# Interface substitutions in a minibinder against a Hyphomicrobiales acylphosphatase

The starting design was an 88-residue helical minibinder that lay with its first and fourth helices against an acylphosphatase from Hyphomicrobiales. All structures and binding effects described here were computed, not measured, and may be in error.

Target sequence: MHVRIEGRVQGVGFRACVERRALTLGLSGWVRNRYDGAVEAVLHGPPRQVADMLRACEEGPRASRVTRVDVREESGEAYSGFEVRRTE

Starting binder sequence: RTDEEIIKERIELFEELKNSGFFKSKKLLSQGYDVMGMFKSVDDSEKFNFYFNKVSKALSYLINRDPEYYFLFYDFALDAYDIYEEAQ

Predicted starting complex, target first:
């Protein structure tokens, strides 16, 4: 799953929250900030765990205000673990 | 969005969170100002490292005690560090 998260989502702990929850759920992929202000992620794993992560992204950490979550299927490259990538 | 615009936005967000009562102690507020020190010092390796060390210690303390603040400060520090690395 490729996910784009918009709103007040940068500088509010979003990437750290996603990383920690992904590791707890056993998901692989990555998360990063985009220079346009969004948070972008790729989530690979069991469908139920991916759905749990997407629900968490709709809420976000306390300091966040999520206004839009765009999700699309992404043809699976296998990822080993979960990483926070550089802003692009 | 340029690095200068990102830095300005993060400092403004910090001030908004401070003014809304997000930081529940003077210690937490002081740690937040150390993180802002990283953003303000991205062009000065000596000052940046001074604040980076203080923030790293704060993160070590917070990770298991106050995850909410850990997520926020870690996320801020990632942004500041990326900008600092680009300036090298």
């Amino acid at each position: 799953m490729h996910v784009r998260i918009e709103g007040r989502v940068q500088g509010v702990g979003f990437r750290a929250c996603v990383e920690r929850r992904a590791l707890t759920l056993g998901l692989s992929g990555w998360v990063r900030n985009r220079y346009d202000g969004a948070v972008e992620a790729v989530l690979h794993g069991p469908p139920r765990q991916v759905a749990d992560m997407l629900r968490a992204c709709e809420e976000g950490p306390r300091a966040s205000r999520v206004t839009r979550v765009d999700v699309r299927e992404e043809s699976g490259e296998a990822y080993s673990g979960f990483e926070v990538r550089r802003t692009e | 969005r340029t690095d200068e615009e990102i830095i300005k936005e993060r400092i403004e967000l910090f001030e908004e969170l401070k003014n809304s009562g997000f930081f529940k102690s003077k210690k937490l507020l002081s740690q937040g100002y150390d993180v802002m020190g990283m953003f303000k010092s991205v062009d000065d390796s000596e000052k940046f490292n001074f604040y980076f060390n203080k923030v790293s210690k704060a993160l070590s303390y917070l990770i298991n005690r106050d995850p909410e603040y850990y997520f926020l400060f870690y996320d801020f520090a990632l942004d500041a560090y990326d900008i600092y690395e680009e300036a090298q």

Binder helix 4 ran across the target loop from Q10 to G13 and the start of the target helix that follows it. Its acidic residues E68, D75, D79 and E85 paired with target R62, R15 and R86. Binder helix 1 lay alongside, touching target R8, Q10, G11 and Y35. Each round modified the best design so far, called the incumbent, and was compared with it. Residues belong to the binder unless assigned to the target.

## Contacts along helices 1 and 4

Round 1 made the substitution D82E in helix 4, where the aspartate only grazed target R86 and T87. The variant was predicted to bind more weakly and was dropped. It could not be placed reliably on the target, so the cost of the extra methylene group went unexplained.

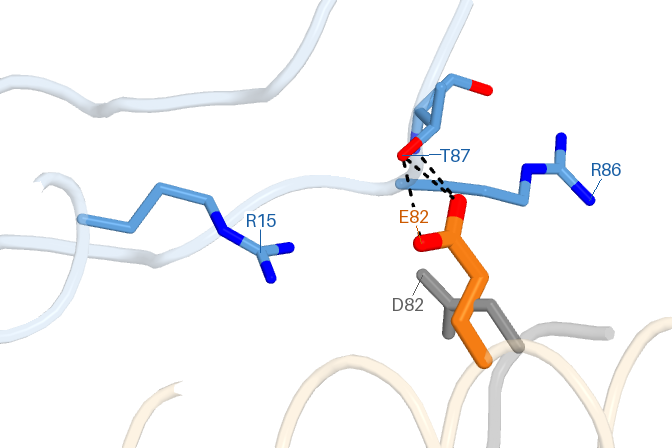
D82E near target R15, R86 and T87, with the old side chain in gray, the new one in orange and target residues in blue. The close-ups each come from a single predicted structure, whose polar contacts are dashed; the text follows the consensus of the predictions, so the two can differ.

Round 2 combined R10N and L72K. R10 had hydrogen-bonded to target Q10 and rested against target Q10 and G11, while L72 had touched target V12. The calculation disfavored the pair and gave no dependable pose. Asparagine may have been too short to reach the loop, or lysine may have brought a charge into a nonpolar contact.

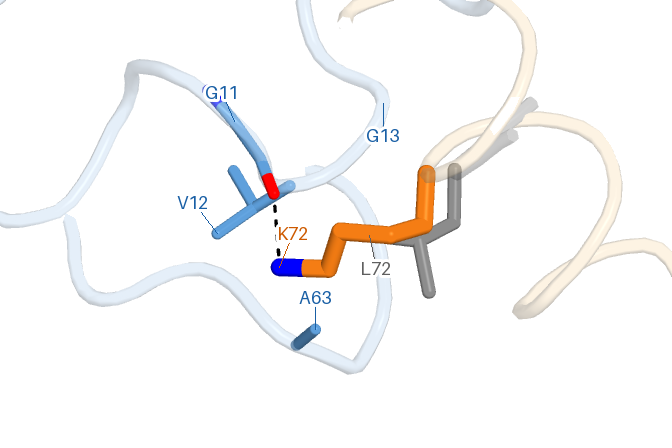
L72K beside target G11, V12, G13 and A63.

In round 3, E68Q removed the charge from a helix 4 residue that formed a salt bridge with target R62. The substitution was predicted to be harmless but offered no gain, and E68 was retained. Q68 hydrogen-bonded to the same arginine, and D75 gained a hydrogen bond to the backbone of target R15. A neutral polar partner apparently sufficed for target R62.

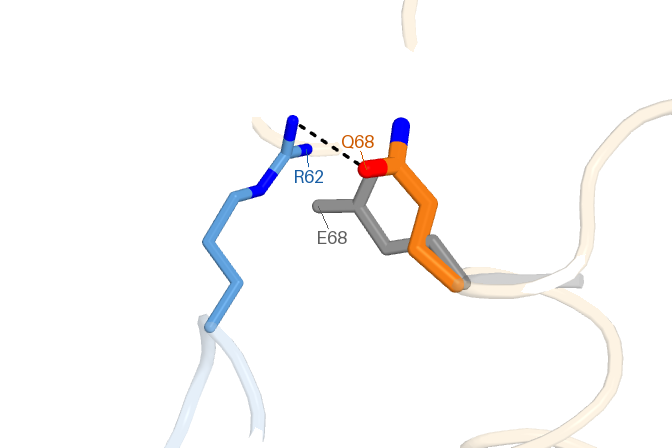
E68Q next to target R62.

Round 4 lengthened one acid and shortened another, with D75E and E85D. D75 had hydrogen-bonded to the backbone of target G13 and paired with target R15, and E85 had paired with target R86. Predicted binding was weaker, and neither substitution was kept. The new pose was uncertain, but since both charges were conserved, carboxylate placement probably mattered at one or both sites.

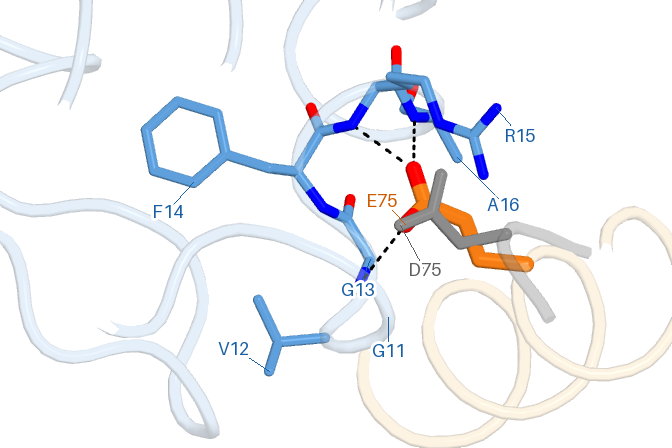
D75E against the target segment from G11 to A16.

Round 5 introduced R1K at the N terminus and E16P in helix 1. R1 had hydrogen-bonded to target Q10 and touched target Y35 and D36, while E16 had formed a salt bridge with target R8. The variant was disfavored by the calculation, leaving the starting design as the incumbent. No clear binding mode emerged. Proline removes the charge and tends to break helices, which made it the likelier cause, although it was not tested alone.

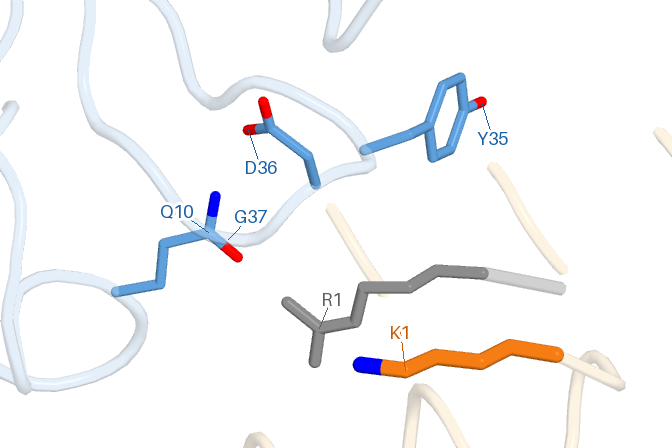
R1K laid onto the incumbent's pose, near target Q10, Y35 and D36.

## Packing around the target's glycine-containing loop

Round 6 tested F76M, at a helix 4 position where the aromatic ring lay against target G11. The variant was predicted to bind much more tightly and became the incumbent. M76 still touched the glycine. Elsewhere, L17 met target A63, Y69 hydrogen-bonded to target R62 and D75 to the backbone of target V12, while E86 lost its bond to target Y35. Glycine lets a partner approach the backbone closely, and a slimmer, flexible side chain may have allowed the binder to settle better than the rigid ring had.

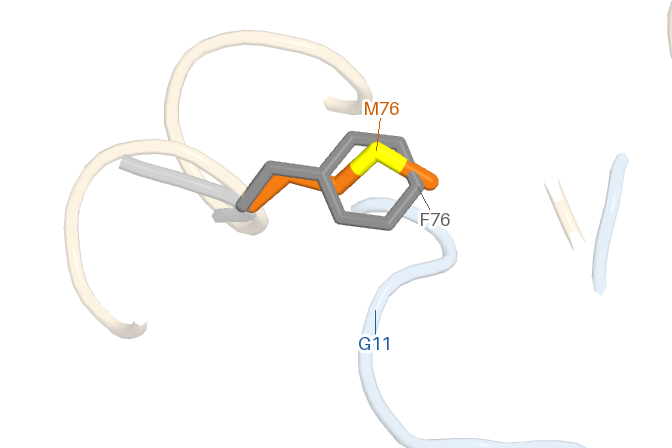
F76M facing target G11.

In round 7, Y74K replaced a helix 4 tyrosine that rested on target A16. Predicted binding was stronger, and the lysine was carried forward. K74 kept that contact, while new hydrogen bonds joined N64 to target R20 and D75 to the backbone of target R15. The aliphatic stem of lysine may have covered the small alanine adequately with less bulk, though the local contact did not itself explain the gain.

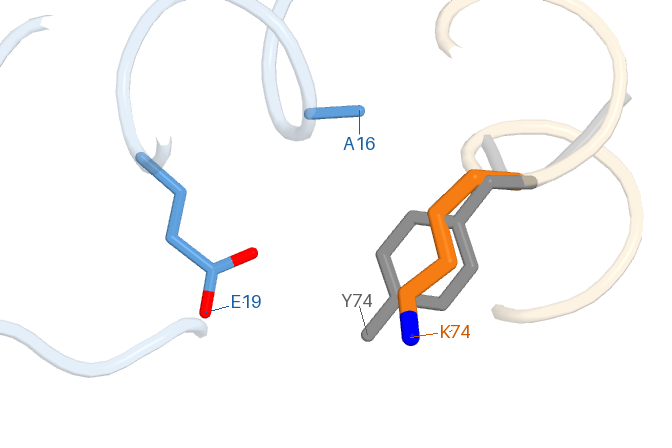
Y74K with target A16 and E19.

Round 8 paired R1M with L13I. R1 had hydrogen-bonded to target Q10, and L13, in helix 1, had touched target R8 and G11. The calculation favored the variant, and both substitutions entered the incumbent. M1 merely brushed target Y35, whereas I13 now lay against target V12. D82 came into contact with target R86, and D79 lost its hydrogen bond to target N33. The branched isoleucine may have fitted the loop better, but the two contributions could not be separated.

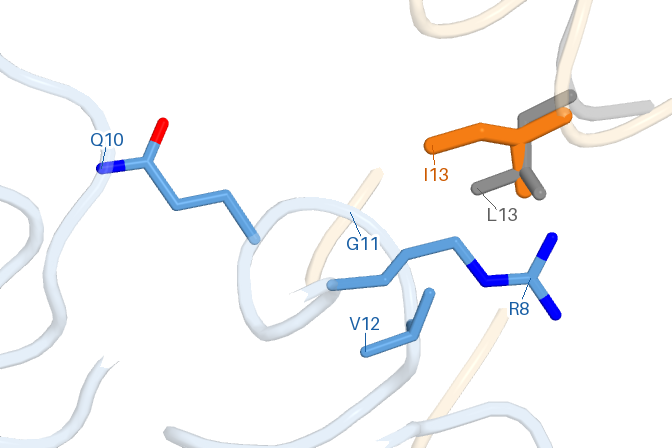
L13I among target R8, Q10, G11 and V12.

## Helix 2 and the middle of helix 4

Round 9 made Q31Y in helix 2, where the glutamine had no persistent contact with the target. Predicted binding was essentially unchanged, and Q31 stayed. The tyrosine likewise failed to engage the target, which probably accounted for the indifference. Elsewhere, R10 gained a hydrogen bond to target Q10 and D75 lost one to the backbone of target F14.

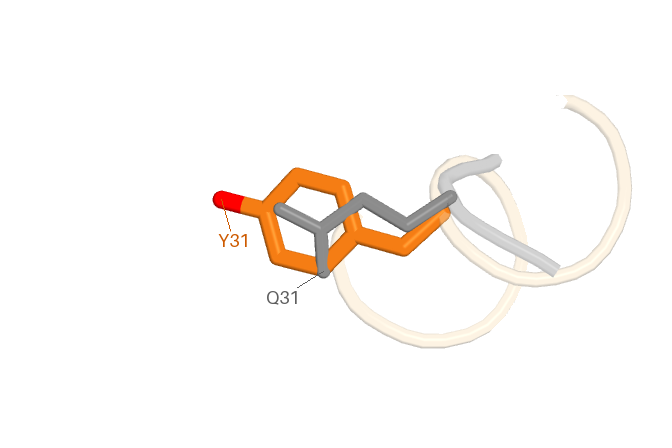
Q31Y, with no target residue near enough to be shown.

Round 10 applied M76Q to the methionine lying against target G11. The variant was predicted to bind far more weakly and was discarded, with no trustworthy pose to inspect. Glutamine resembles methionine in size and flexibility, so polarity was the likely problem: an amide here may have given up water without finding hydrogen-bond partners.

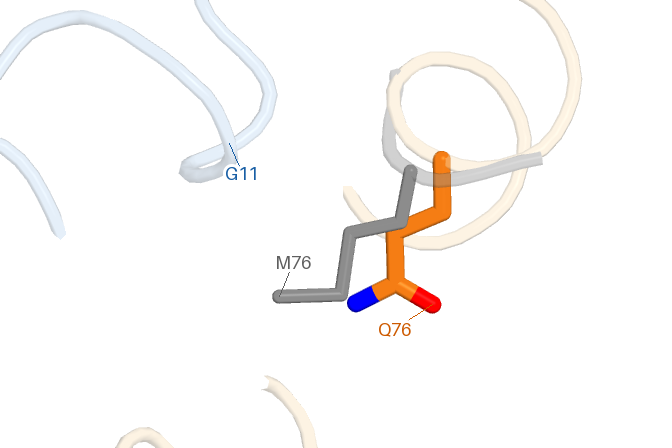
M76Q facing target G11.

Round 11 combined F22I and D75Q. F22, in a binder loop, had leaned on target R62 and A63. D75 by then hydrogen-bonded to the backbone of target G13, F14, R15 and A16, besides forming its salt bridge with target R15. The calculation strongly disfavored the pair, and neither was kept. The binder had no well-defined position, which could have reflected loss of the aromatic surface, the charge or both.

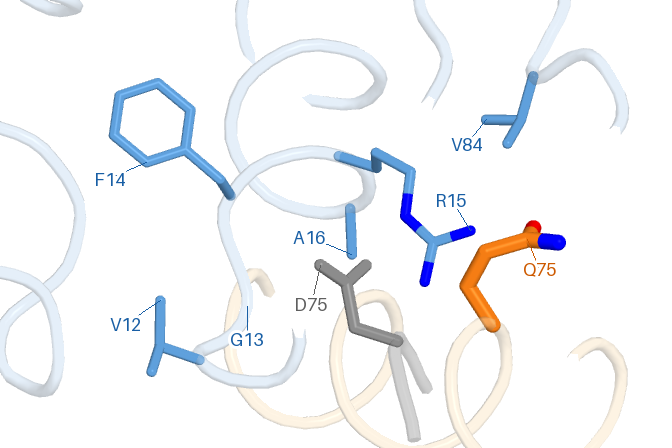
D75Q laid onto the incumbent's pose, with target V12 through A16 and V84.

In round 12, E16Q and D75L neutralized both the partner of target R8 and the aspartate held against the target backbone from G13 to A16. Predicted binding was much weaker, and the incumbent stood. No reliable complex was obtained. Leucine has no side-chain acceptor to offer that backbone, a plausible cause, although loss of the E16 salt bridge may have added to the effect.

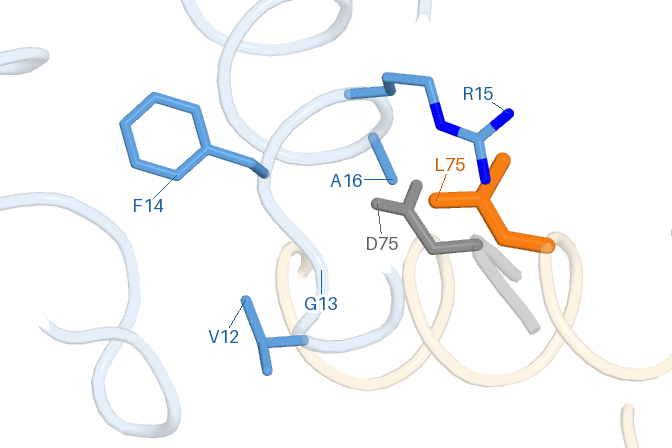
D75L laid onto the incumbent's pose, beside target V12 through A16.

Round 13 tested D75Q alone, altering the same contacts with the target backbone and target R15. The substitution was predicted to be very harmful and was rejected. Although the pose was unresolved, this showed that replacing the aspartate was enough for a large loss. The first turn of a helix exposes backbone NH groups that suit a negative charge, and the target probably held the D75 carboxylate in this way. A longer, neutral amide would match neither the charge nor the spacing.

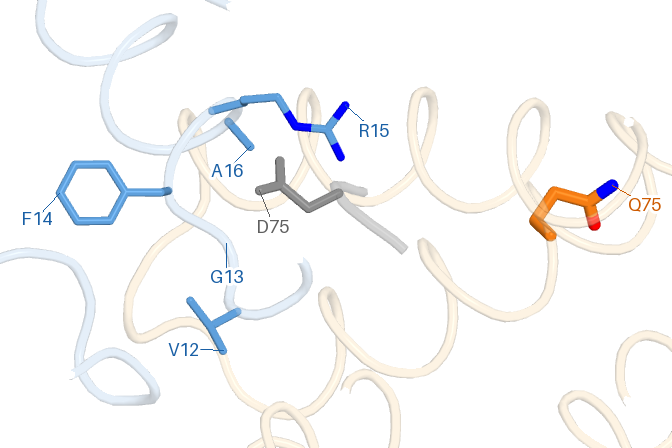
D75Q superimposed on the incumbent's pose, beside target V12 through A16.

Round 14 introduced K74A and D79V. K74 had touched target A16, and D79 had formed a salt bridge with target R15. The variant was predicted to bind much more weakly and was set aside. Its contacts could not be assigned. Valine cannot pair with arginine and is a poor helix former, while alanine offers little reach, so either substitution could have been responsible.

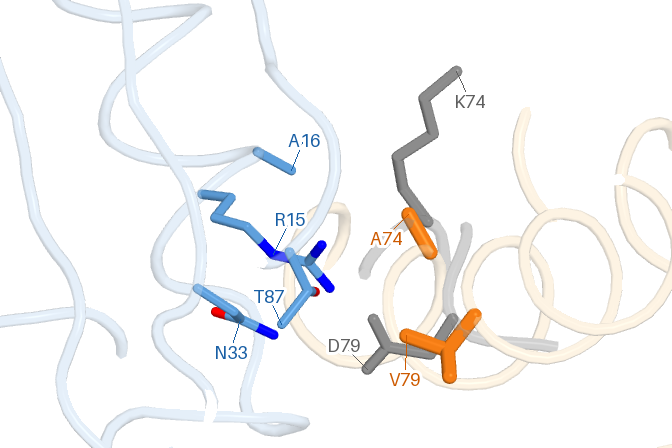
K74A and D79V laid onto the incumbent's pose, with target R15, A16, N33 and T87.

## Helix 4 between the target's loops and C-terminal tail

Round 15 combined M76L with D82E. M76 had rested on target G11, and D82 now formed a salt bridge with target R86. The pair was predicted to be helpful and was adopted. L76 kept the glycine contact. E82 kept the salt bridge and also hydrogen-bonded to the side chain and backbone of target T87. R10 and D79 regained bonds to target Q10 and N33, respectively, I13 moved from target V12 to target R8, and N64 lost its bond to target R20.

D82E alone had been disfavored in round 1. The intervening substitutions may have positioned the helix so that the longer acid became useful, or leucine may have supplied the gain.

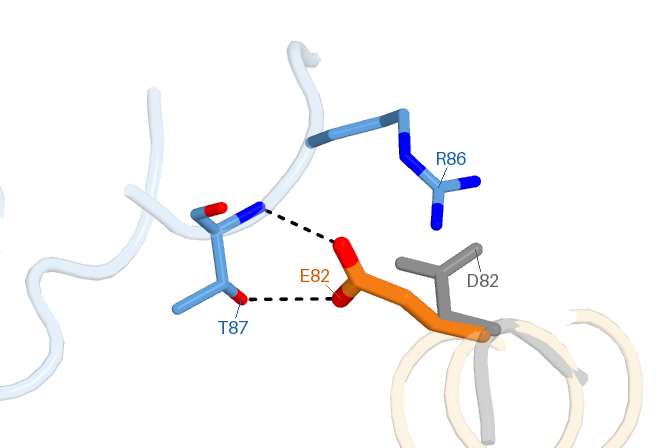
D82E with target R86 and T87.

Round 16 made E82Y and E86L. Both glutamates had formed salt bridges with target R86, and E82 had also bonded to target T87. Predicted binding was far weaker, so the acids were retained. Neither new residue stayed in contact with the target, and the binder shifted, losing the contacts of I6 with target Y35, F22 with target A63 and I63 with target R20. The acidic patch probably helped fix the orientation of the whole binder.

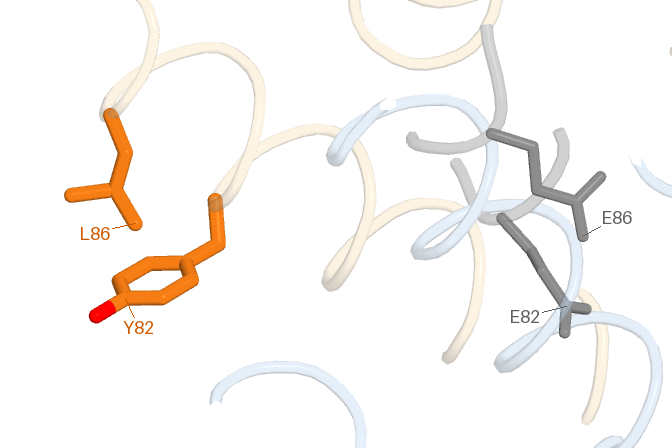
E82Y and E86L, with the old binder laid onto the new pose and no target residue near enough to be shown.

Round 17 paired E68Y with L76Q. E68 had touched target R62 and hydrogen-bonded to its backbone, while L76 had covered target G11. The calculation strongly disfavored the variant, and the incumbent was unchanged. No credible pose was found. The result agreed with that for glutamine at position 76 in round 10, leaving the effect of the tyrosine unknown.

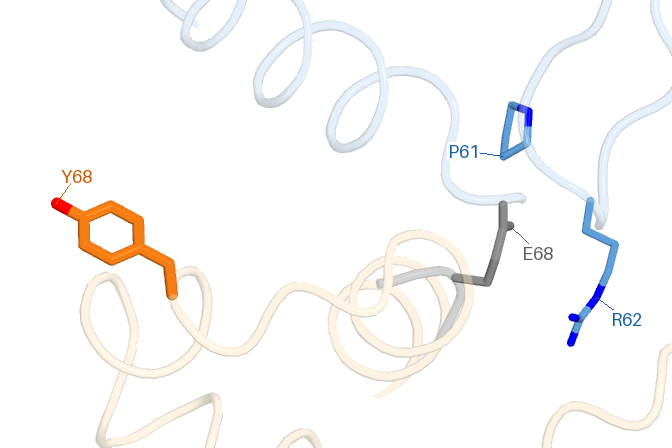
E68Y laid onto the incumbent's pose, near target P61 and R62.

## The interface as a whole

The best design overall came from round 15 and carried R1M, L13I, Y74K, F76L and D82E relative to the start. It was predicted to bind much more tightly than the starting design, and its interface was modelled with confidence.

Final binder sequence: MTDEEIIKERIEIFEELKNSGFFKSKKLLSQGYDVMGMFKSVDDSEKFNFYFNKVSKALSYLINRDPEYYFLFKDLALDAYEIYEEAQ

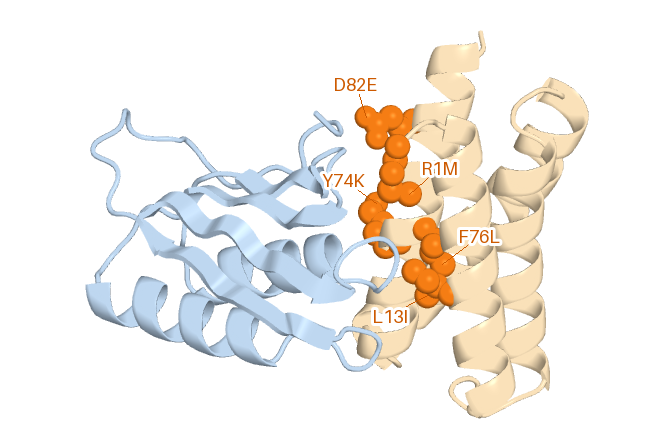
The final complex, with the target in pale blue, the binder in pale orange and side chains that differ from the start as orange spheres.

The predictions favored an aspartate at position 75, facing the target backbone from G13 to A16, next to a nonpolar, non-aromatic residue such as methionine or leucine at position 76, over target G11. Around this center, the favored designs met the target's arginines with acids: D79 for target R15, E16 for target R8 and R65, and E82, E85 and E86 for target R86. I6, I13, L17, F22, F71 and L72 supplied nonpolar packing, and R10 bonded to target Q10, although these supporting roles rested mostly on modelled contacts and paired substitutions. Lysine was preferred to tyrosine at position 74, while glutamine at 68 and tyrosine at 31 were tolerated.

The clearest things to avoid, according to the calculations, were replacing D75 and placing a polar amide or a phenyl ring at position 76. Variants with hydrophobic residues in place of the acids at 79, 82 and 86, proline in helix 1 or lysine at 72 were also disfavored, though each of these was tested only in combination.